Student: How does the starting design, a 75-residue minibinder, sit on its target, the glycerol-3-phosphate responsive antiterminator from Thermotogota?

Starting design: MSDDDDLTEEELEALKAERESGAEDPLEGMEFVGRLLDAKYEFMVANGYPEDELRRTRRLMRAAERQIEELRREQ

Target: MLKGIIAALWNRKERPESVVPETVFFLNGGLFEIQERIDRFKAAGKKVFVDIDFVSGLSGDEDSVLYLKKSGVDGIITAKLRIFKQAVNAGMHQSLLRFFVLDSRAVEKGIQTIVSNGVRNIEILPGIVAAKVAPKIRVHAPETTIVAAGLIDSVEEIEMLKNHVDGVSTSSTALWTYRW

Backbone model:
């Protein structure tokens, strides 16, 4: 289960021993490095999720899903419902569907998508918005895991979120030691 | 005016992370970060967030605008 602080990794040079959280999100990557990177973090006992939409050399299609499944990730992250469904159908049940909450209509559409498709895990951006959006989602989909992500870089933001969401993804290394 | 317009290292890293995760084209990525910041700011205003939080967000918005302008000149 995705809970607590999640390390969002974008540098592509991070070492597993310097990453405090047990779960990592690879926000980017390249086809020729991603397997070795996954292997390194998995060998260190980390749960690894890959943002399939932003791996250079992967087109983010069905073959990309099968590739990552064989690579041993715990799941993928994607904004594309079709790709999300393919990941779950391939057995990556912890994969997350990403929602960008840029206005109030995105909230209503997001709730419809979650309910209609039985979505079990979601990521909401920008992260602070999840403090108000998560309660609305809970009314309609109480079993869905909610991760807040995007532009979260202060303890104050985590304090606002932790009673409403299941986890917070952050690239801020200072926050990786926050005790949930 | 003040040092308030200078981003902390943590704020700079947050902008870089969002840019790199948003698009392969740097300008497209930074424009998306700008939209996320706008949504964050509007949400915080509508929900009565403290002025200190609003000011921090406006600093990030200005930094994103500067980066967008720079990237546009290079193209």
């Amino acid at each position: 289960m995705l809970k607590g602080i999640i390390a969002a990794l974008w540098n592509r040079k991070e070492r597993p021993e310097s990453v405090v959280p047990e779960t990592v999100f690879f926000l980017n990557g390249g086809l020729f490095e991603i397997q070795e990177r996954i292997d390194r973090f998995k060998a260190a006992g980390k749960k690894v999720f890959v943002d399939i939409d932003f791996v250079s050399g992967l087109s983010g299609d069905e073959d990309s899903v099968l590739y990552l499944k064989k690579s041993g990730v715990d799941g993928i992250i994607t904004a594309k419902l079709r790709i999300f469904k393919q990941a779950v159908n391939a057995g990556m049940h912890q994969s997350l569907l990403r929602f960008f909450v840029l206005d109030s209509r995105a909230v209503e559409k997001g709730i419809q998508t979650i309910v209609s498709n039985g979505v079990r895990n979601i990521e909401i951006l920008p992260g602070i918005v999840a403090a108000k959006v998560a309660p609305k989602i809970r009314v309609h989909a109480p079993e869905t895991t909610i991760v807040a992500a995007g532009l979260i870089d202060s303890v104050e933001e985590i304090e606002m979120l932790k009673n409403h969401v299941d986890g917070v993804s952050t690239s801020s290394t200072a926050l990786w030691t926050y005790r949930w | 005016m003040s040092d308030d317009d200078d981003l902390t290292e943590e704020e700079l890293e947050a902008l870089k992370a969002e840019r790199e995760s948003g698009a392969e084209d740097p300008l497209e990525g930074m424009e998306f970060v700008g939209r996320l910041l706008d949504a964050k700011y509007e949400f915080m205003v509508a929900n009565g967030y403290p002025e200190d939080e609003l000011r921090r967000t406006r600093r990030l918005m200005r930094a994103a605008e500067r980066q967008i302008e720079e990237l546009r000149r290079e193209q």

Tutor: All structures and shifts in binding here are computed, and none has been checked by experiment. The binder's helix 1 lies against target W10, L27 and L151. Helix 2 covers a largely nonpolar stretch that includes target F100, L102, L125, P126 and I128. Binder K40, with R56 on helix 3, forms salt bridges to an acidic patch around target D153 and E157.

Student: What does E24→F do, in the loop after helix 1?

Tutor: It is predicted to bind worse, so the starting sequence stays as the working design. E24 only grazes target S56. The variant cannot be placed reliably on the target, so its contacts offer no explanation.

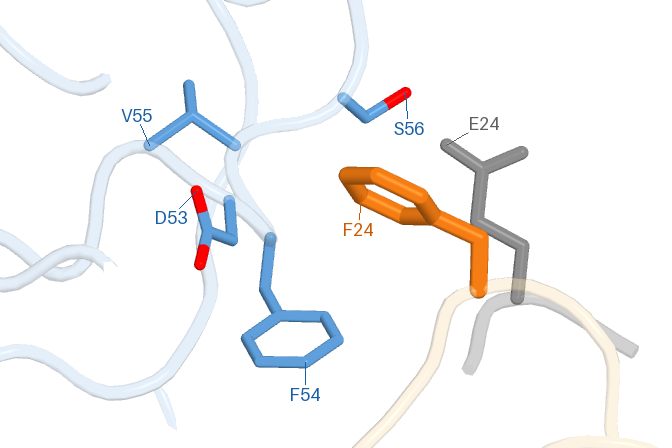
E24→F near target D53, F54, V55 and S56, with the old side chain gray, the new one orange and target residues blue. Throughout, dashed lines are the polar contacts of just the one model drawn; the discussion ignores those that don't recur across predictions.

Student: And G22→Y, in helix 1?

Tutor: The calculation strongly favors it, and it enters the working design. Glycine hardly reaches target F54, whereas tyrosine rests against target F100 and L125. Binder F32 also gains contact with target L102. The ring probably fills space that glycine leaves empty, burying nonpolar surface.

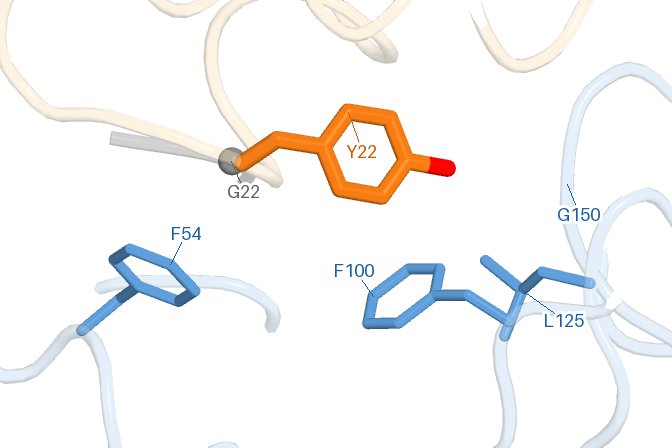
G22→Y with target F54, F100, L125 and G150.

Student: What about F32→M/A39→V, both in helix 2?

Tutor: This pair is expected to enhance affinity and is carried forward. Methionine keeps the phenylalanine's contacts with target F100 and L102. Valine reaches target P126 as well as L102, and binder L36 picks up target F100. The helix seems to fit more snugly, though this trial cannot divide the credit.

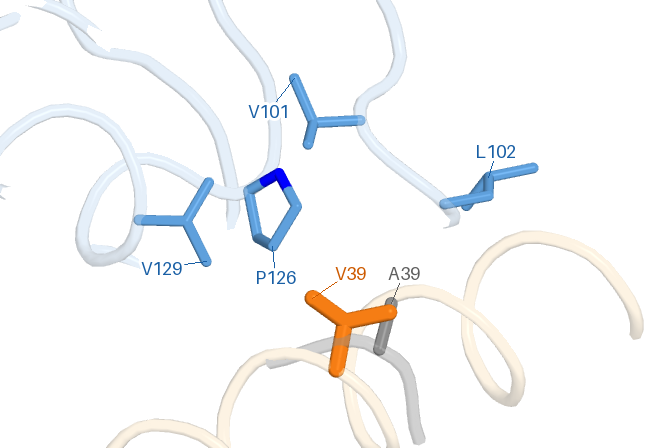
A39→V with target V101, L102, P126 and V129.

Student: How does K40→Q fare, one residue along?

Tutor: It is predicted to be very damaging. The lysine lies against target I128, hydrogen bonds to the backbone of target L151 and forms salt bridges with target D153 and E157. Glutamine keeps only the I128 contact. Since this change comes alone, it suggests that the acidic patch needs the lysine's charge and reach.

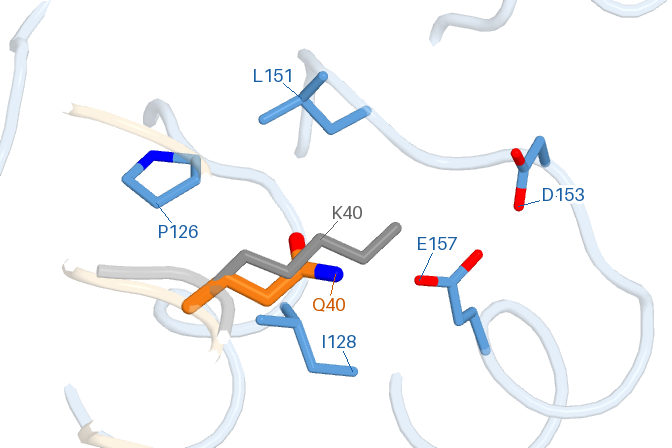
K40→Q with target P126, I128, L151, D153 and E157.

Student: What happens with A23→L/L36→V?

Tutor: Predicted binding is far worse. A23, in the loop, just brushes target F54, while L36 on helix 2 nestles against target F100, L125 and P126. No dependable pose emerges for the variant. Valine may be too short for that patch, but the loop change could also contribute.

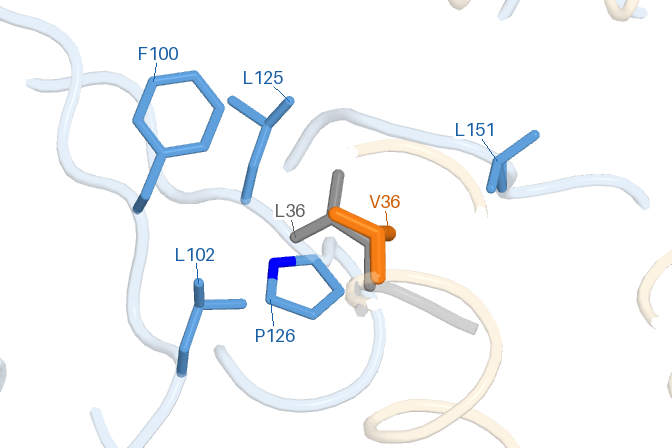
L36→V with target F100, L102, L125, P126 and L151.

Student: And L36→I/L37→Y/E53→P?

Tutor: That set is strongly disfavored by the calculation, and its placement is again uncertain. In the working design, L36 fills the nonpolar patch, L37 touches target L151, and E53 sits near the like charge of target E156. Reshaping both leucines could spoil the fit, and proline could distort helix 3, but these effects cannot be separated.

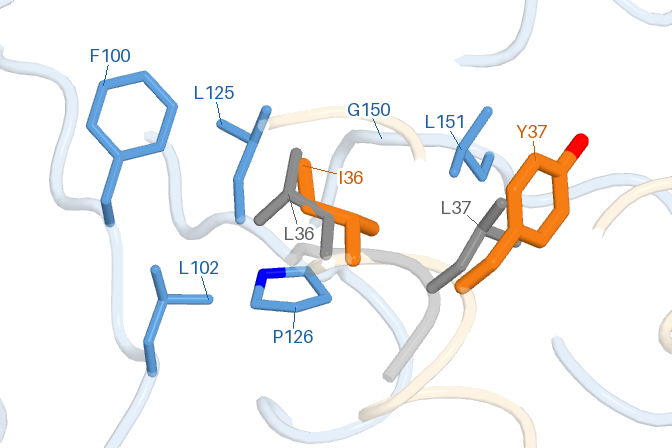
L36→I/L37→Y with target F100, L102, L125, P126, G150 and L151.

Student: What comes of A17→D/V33→W, in helices 1 and 2?

Tutor: It is expected to reduce affinity sharply. Aspartate still touches target W10, as alanine does, and tryptophan leans on target L151, which valine scarcely reaches. Binder E18 and S21 gain contact with target W10, but E18 loses its packing and hydrogen bond with target L151, and binder F43 leaves target K132. The added bulk or charge may push neighbors out of place.

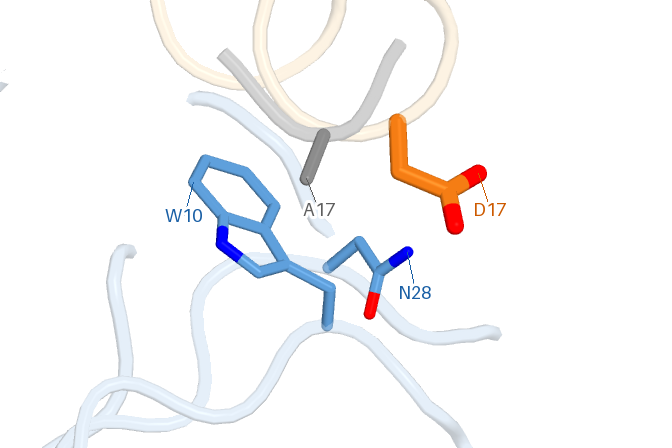
A17→D with target W10 and N28.

Student: How about A23→P/M32→Y/K40→Q?

Tutor: This variant is predicted to bind much worse. It has no trustworthy pose, so we cannot tell what becomes of A23's light touch on target F54 or M32's contacts with target F100 and L102. Removing the salt-bridging lysine might be enough, given the trial of K40→Q alone.

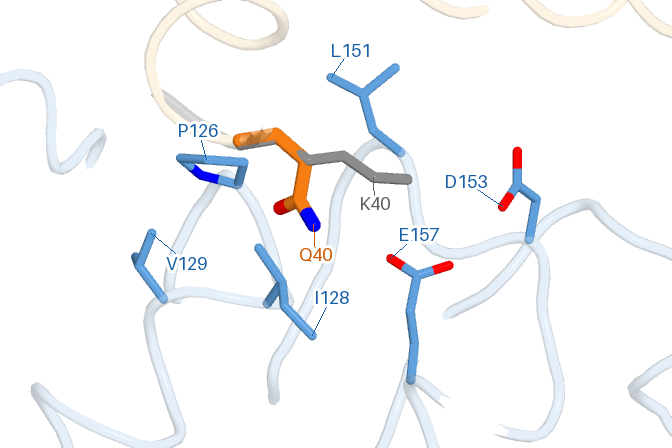
K40→Q, with the variant laid onto the earlier design's pose, near target I128, L151, D153 and E157.

Student: What does E13→D/A23→Y/R56→Y give?

Tutor: A large loss of predicted affinity. On helix 1, E13 lies against target W10, while the shorter aspartate finds no lasting contact. Tyrosine at 23 only skims target F54, like alanine. At 56, the salt bridge to target D153 gives way to a glancing touch. Binder F43 gains target M160, which apparently does not offset the losses.

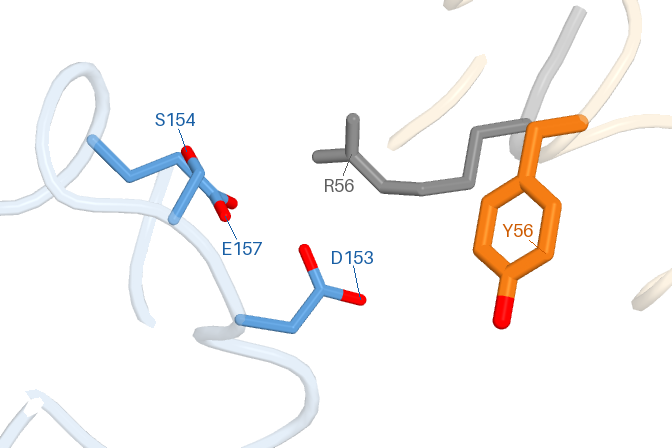
R56→Y with target D153, S154 and E157.

Student: And E18→R/K40→Q/E53→D?

Tutor: The calculation disfavors it heavily. Arginine at 18 still touches target L151, and glutamine at 40 meets target P126, I128 and L151. Yet both positions lose their hydrogen bonds to the L151 backbone, and the lysine's salt bridges vanish. D53 makes no stable contact, while binder A14 gains target W10. Packing seems a poor substitute for those polar bonds.

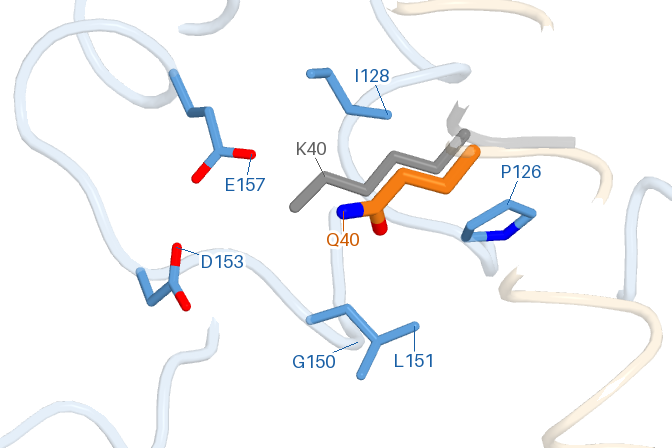
K40→Q with target P126, I128, G150, L151, D153 and E157.

Student: What about Y49→F, in the loop after helix 2?

Tutor: It is predicted to be advantageous and joins the working design. Tyrosine contacts target I128 and M160; phenylalanine keeps both and adds target E156 and E157. Binder F43 trades target K132 for M160, binder N47 also reaches M160, and binder E53 hydrogen bonds to target S154. Without the hydroxyl, the ring may settle closer to the target helix.

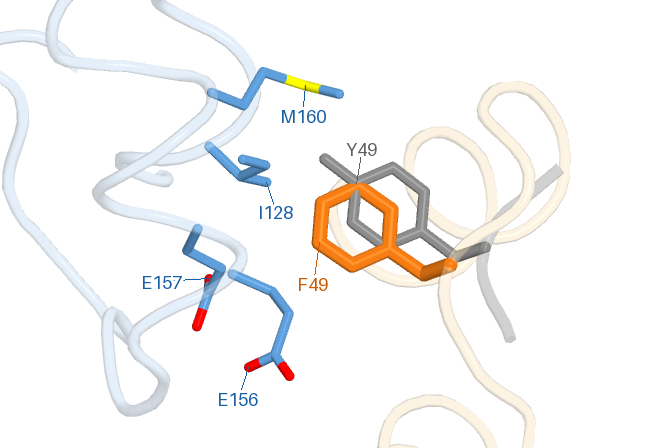
Y49→F with target I128, E156, E157 and M160.

Student: How does S21→N/L36→S/F49→H compare with that?

Tutor: Binding is predicted to be far weaker. Position 21 loses its backbone hydrogen bond to target R98, serine at 36 retains only target P126, and histidine at 49 only target M160. Helix 1 gains some contact, but binder M32 and V39 let go of target L102, and binder F43 of target V129. Smaller, more polar side chains probably leave the nonpolar surface poorly covered.

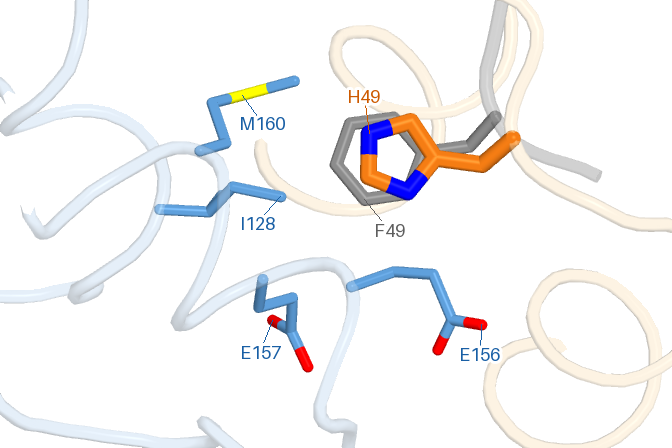
F49→H with target I128, E156, E157 and M160.

Student: And A23→N/V39→A/E53→D?

Tutor: That is disfavored by the calculation. Position 23 stays marginal to target F54. Alanine at 39 holds target P126 but loses L102, and aspartate at 53 loses the hydrogen bond to target S154 while remaining near the negative E156. Binder R35 gains target L102, and binder F43 loses target V129. Either shortened side chain could be responsible.

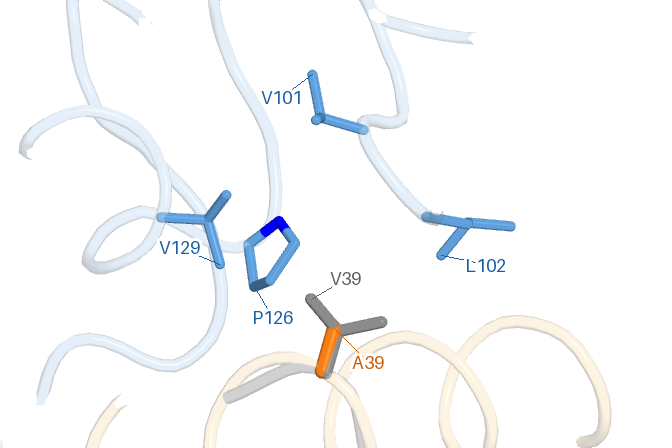
V39→A with target V101, L102, P126 and V129.

Student: What is the result for A17→I/E18→D/R56→I?

Tutor: The combination is expected to reduce affinity. Isoleucine at 17 preserves the contact with target W10, but aspartate at 18 falls short of the hydrogen bond to target L151. Isoleucine at 56 cannot replace the salt bridge to target D153, and binder S21 loses its bond to target R98. These lost polar links are a plausible cause.

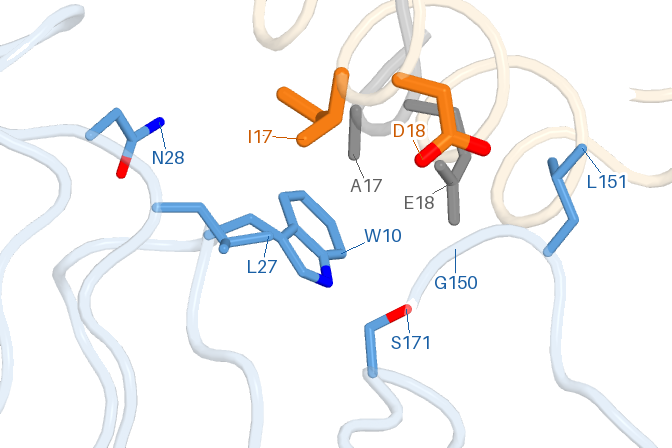
A17→I/E18→D with target W10, L27, N28, G150, L151 and S171.

Student: What does R35→F do, on helix 2?

Tutor: It is predicted to bind worse. Phenylalanine settles on target L102, which arginine only brushes, but binder M32 and V39 both lose that leucine, and binder S21 loses its bond to target R98. The new ring appears to compete for surface that is already well covered.

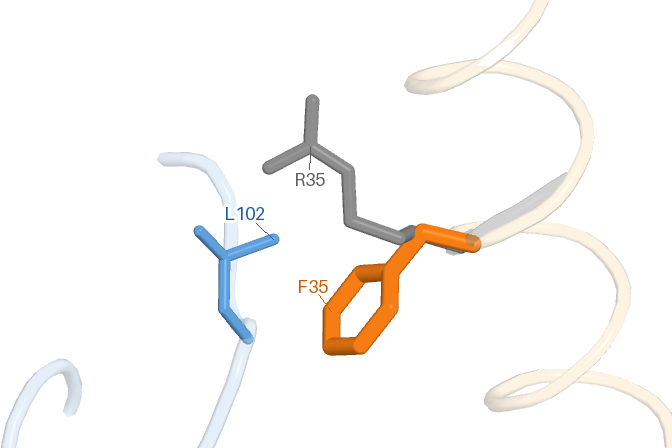
R35→F with target L102.

Student: How about A17→G/R19→A/E24→F?

Tutor: The calculation favors it, and all three changes pass into the working design. E24 hardly meets target F54, whereas phenylalanine lies along target D53, F54, V55 and S56. Glycine at 17 largely gives up target W10, and position 19 has no steady contact before or after. Binder A14 now touches W10, and binder E18 and E20 hydrogen bond to target S171 and N28 respectively, though binder N47 leaves target M160.

Student: Why does that differ from E24→F alone?

Tutor: The context differs. Changes adopted since then, or the two accompanying ones, may help the loop present the ring, but no trial isolates the cause.

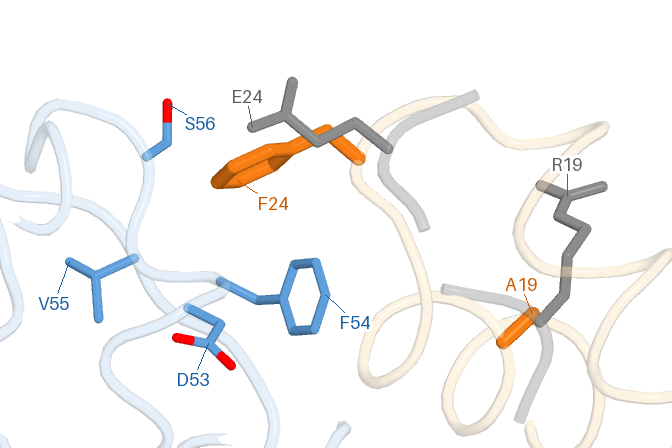
R19→A/E24→F with target D53, F54, V55 and S56.

Student: And F43→E, on helix 2?

Tutor: It is predicted to be severely damaging and is not kept. Phenylalanine covers target I128, V129 and M160. With glutamate, the binder adopts a different pose, in which residue 43 touches target W10 and L151 and hydrogen bonds to target S171 and the L151 backbone. A charge is probably too costly to bury at the original site.

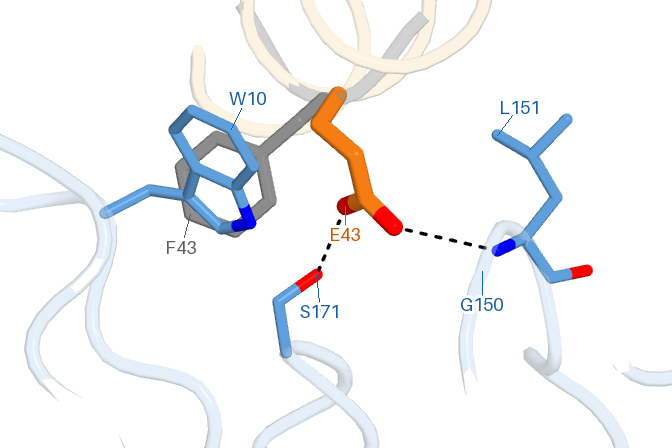
F43→E, with the old binder laid onto the new pose, near target W10, G150, L151 and S171.

Student: Which design comes out best overall?

Tutor: The one carrying A17→G/R19→A/G22→Y/E24→F/F32→M/A39→V/Y49→F. It is predicted to bind far better than the start, with a confidently modelled interface.

Final design: MSDDDDLTEEELEALKGEAESYAFDPLEGMEMVGRLLDVKYEFMVANGFPEDELRRTRRLMRAAERQIEELRREQ

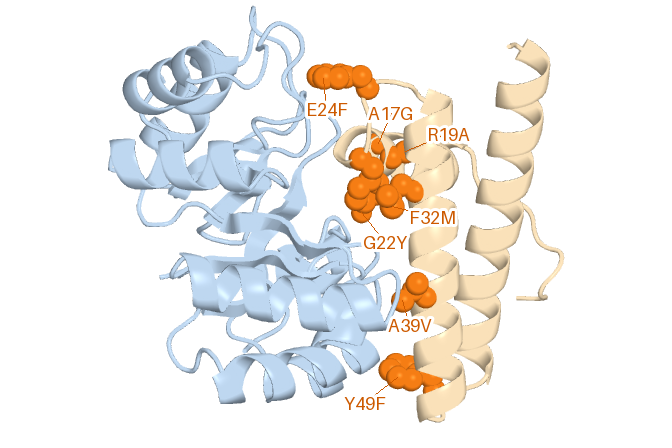
The whole final complex, with the target pale blue, the binder pale orange and side chains that differ from the start as orange spheres.

Student: So what does this target want from a binder?

Tutor: The predictions favor nonpolar cover for two patches. Around target F100, L102, L125 and P126, that means an aromatic Y22 with M32, L36 and V39. Around target I128, V129 and M160, it means the rings of F43 and F49. Binder F24 can extend the cover to the loop around target F54, though it is favored only alongside other changes.

They also favor a long, positive side chain at 40 facing target D153 and E157. Binder E18 near target L151 and S171, and binder R56 at target D153, look worth keeping, although that evidence comes from combined changes.

The calculations argue against neutralizing K40, placing a negative charge at 43 or crowding target L102 with a ring at 35. Less directly, they disfavor shortening or reshaping L36. A new contact is not expected to help when it displaces the ones already holding the interface.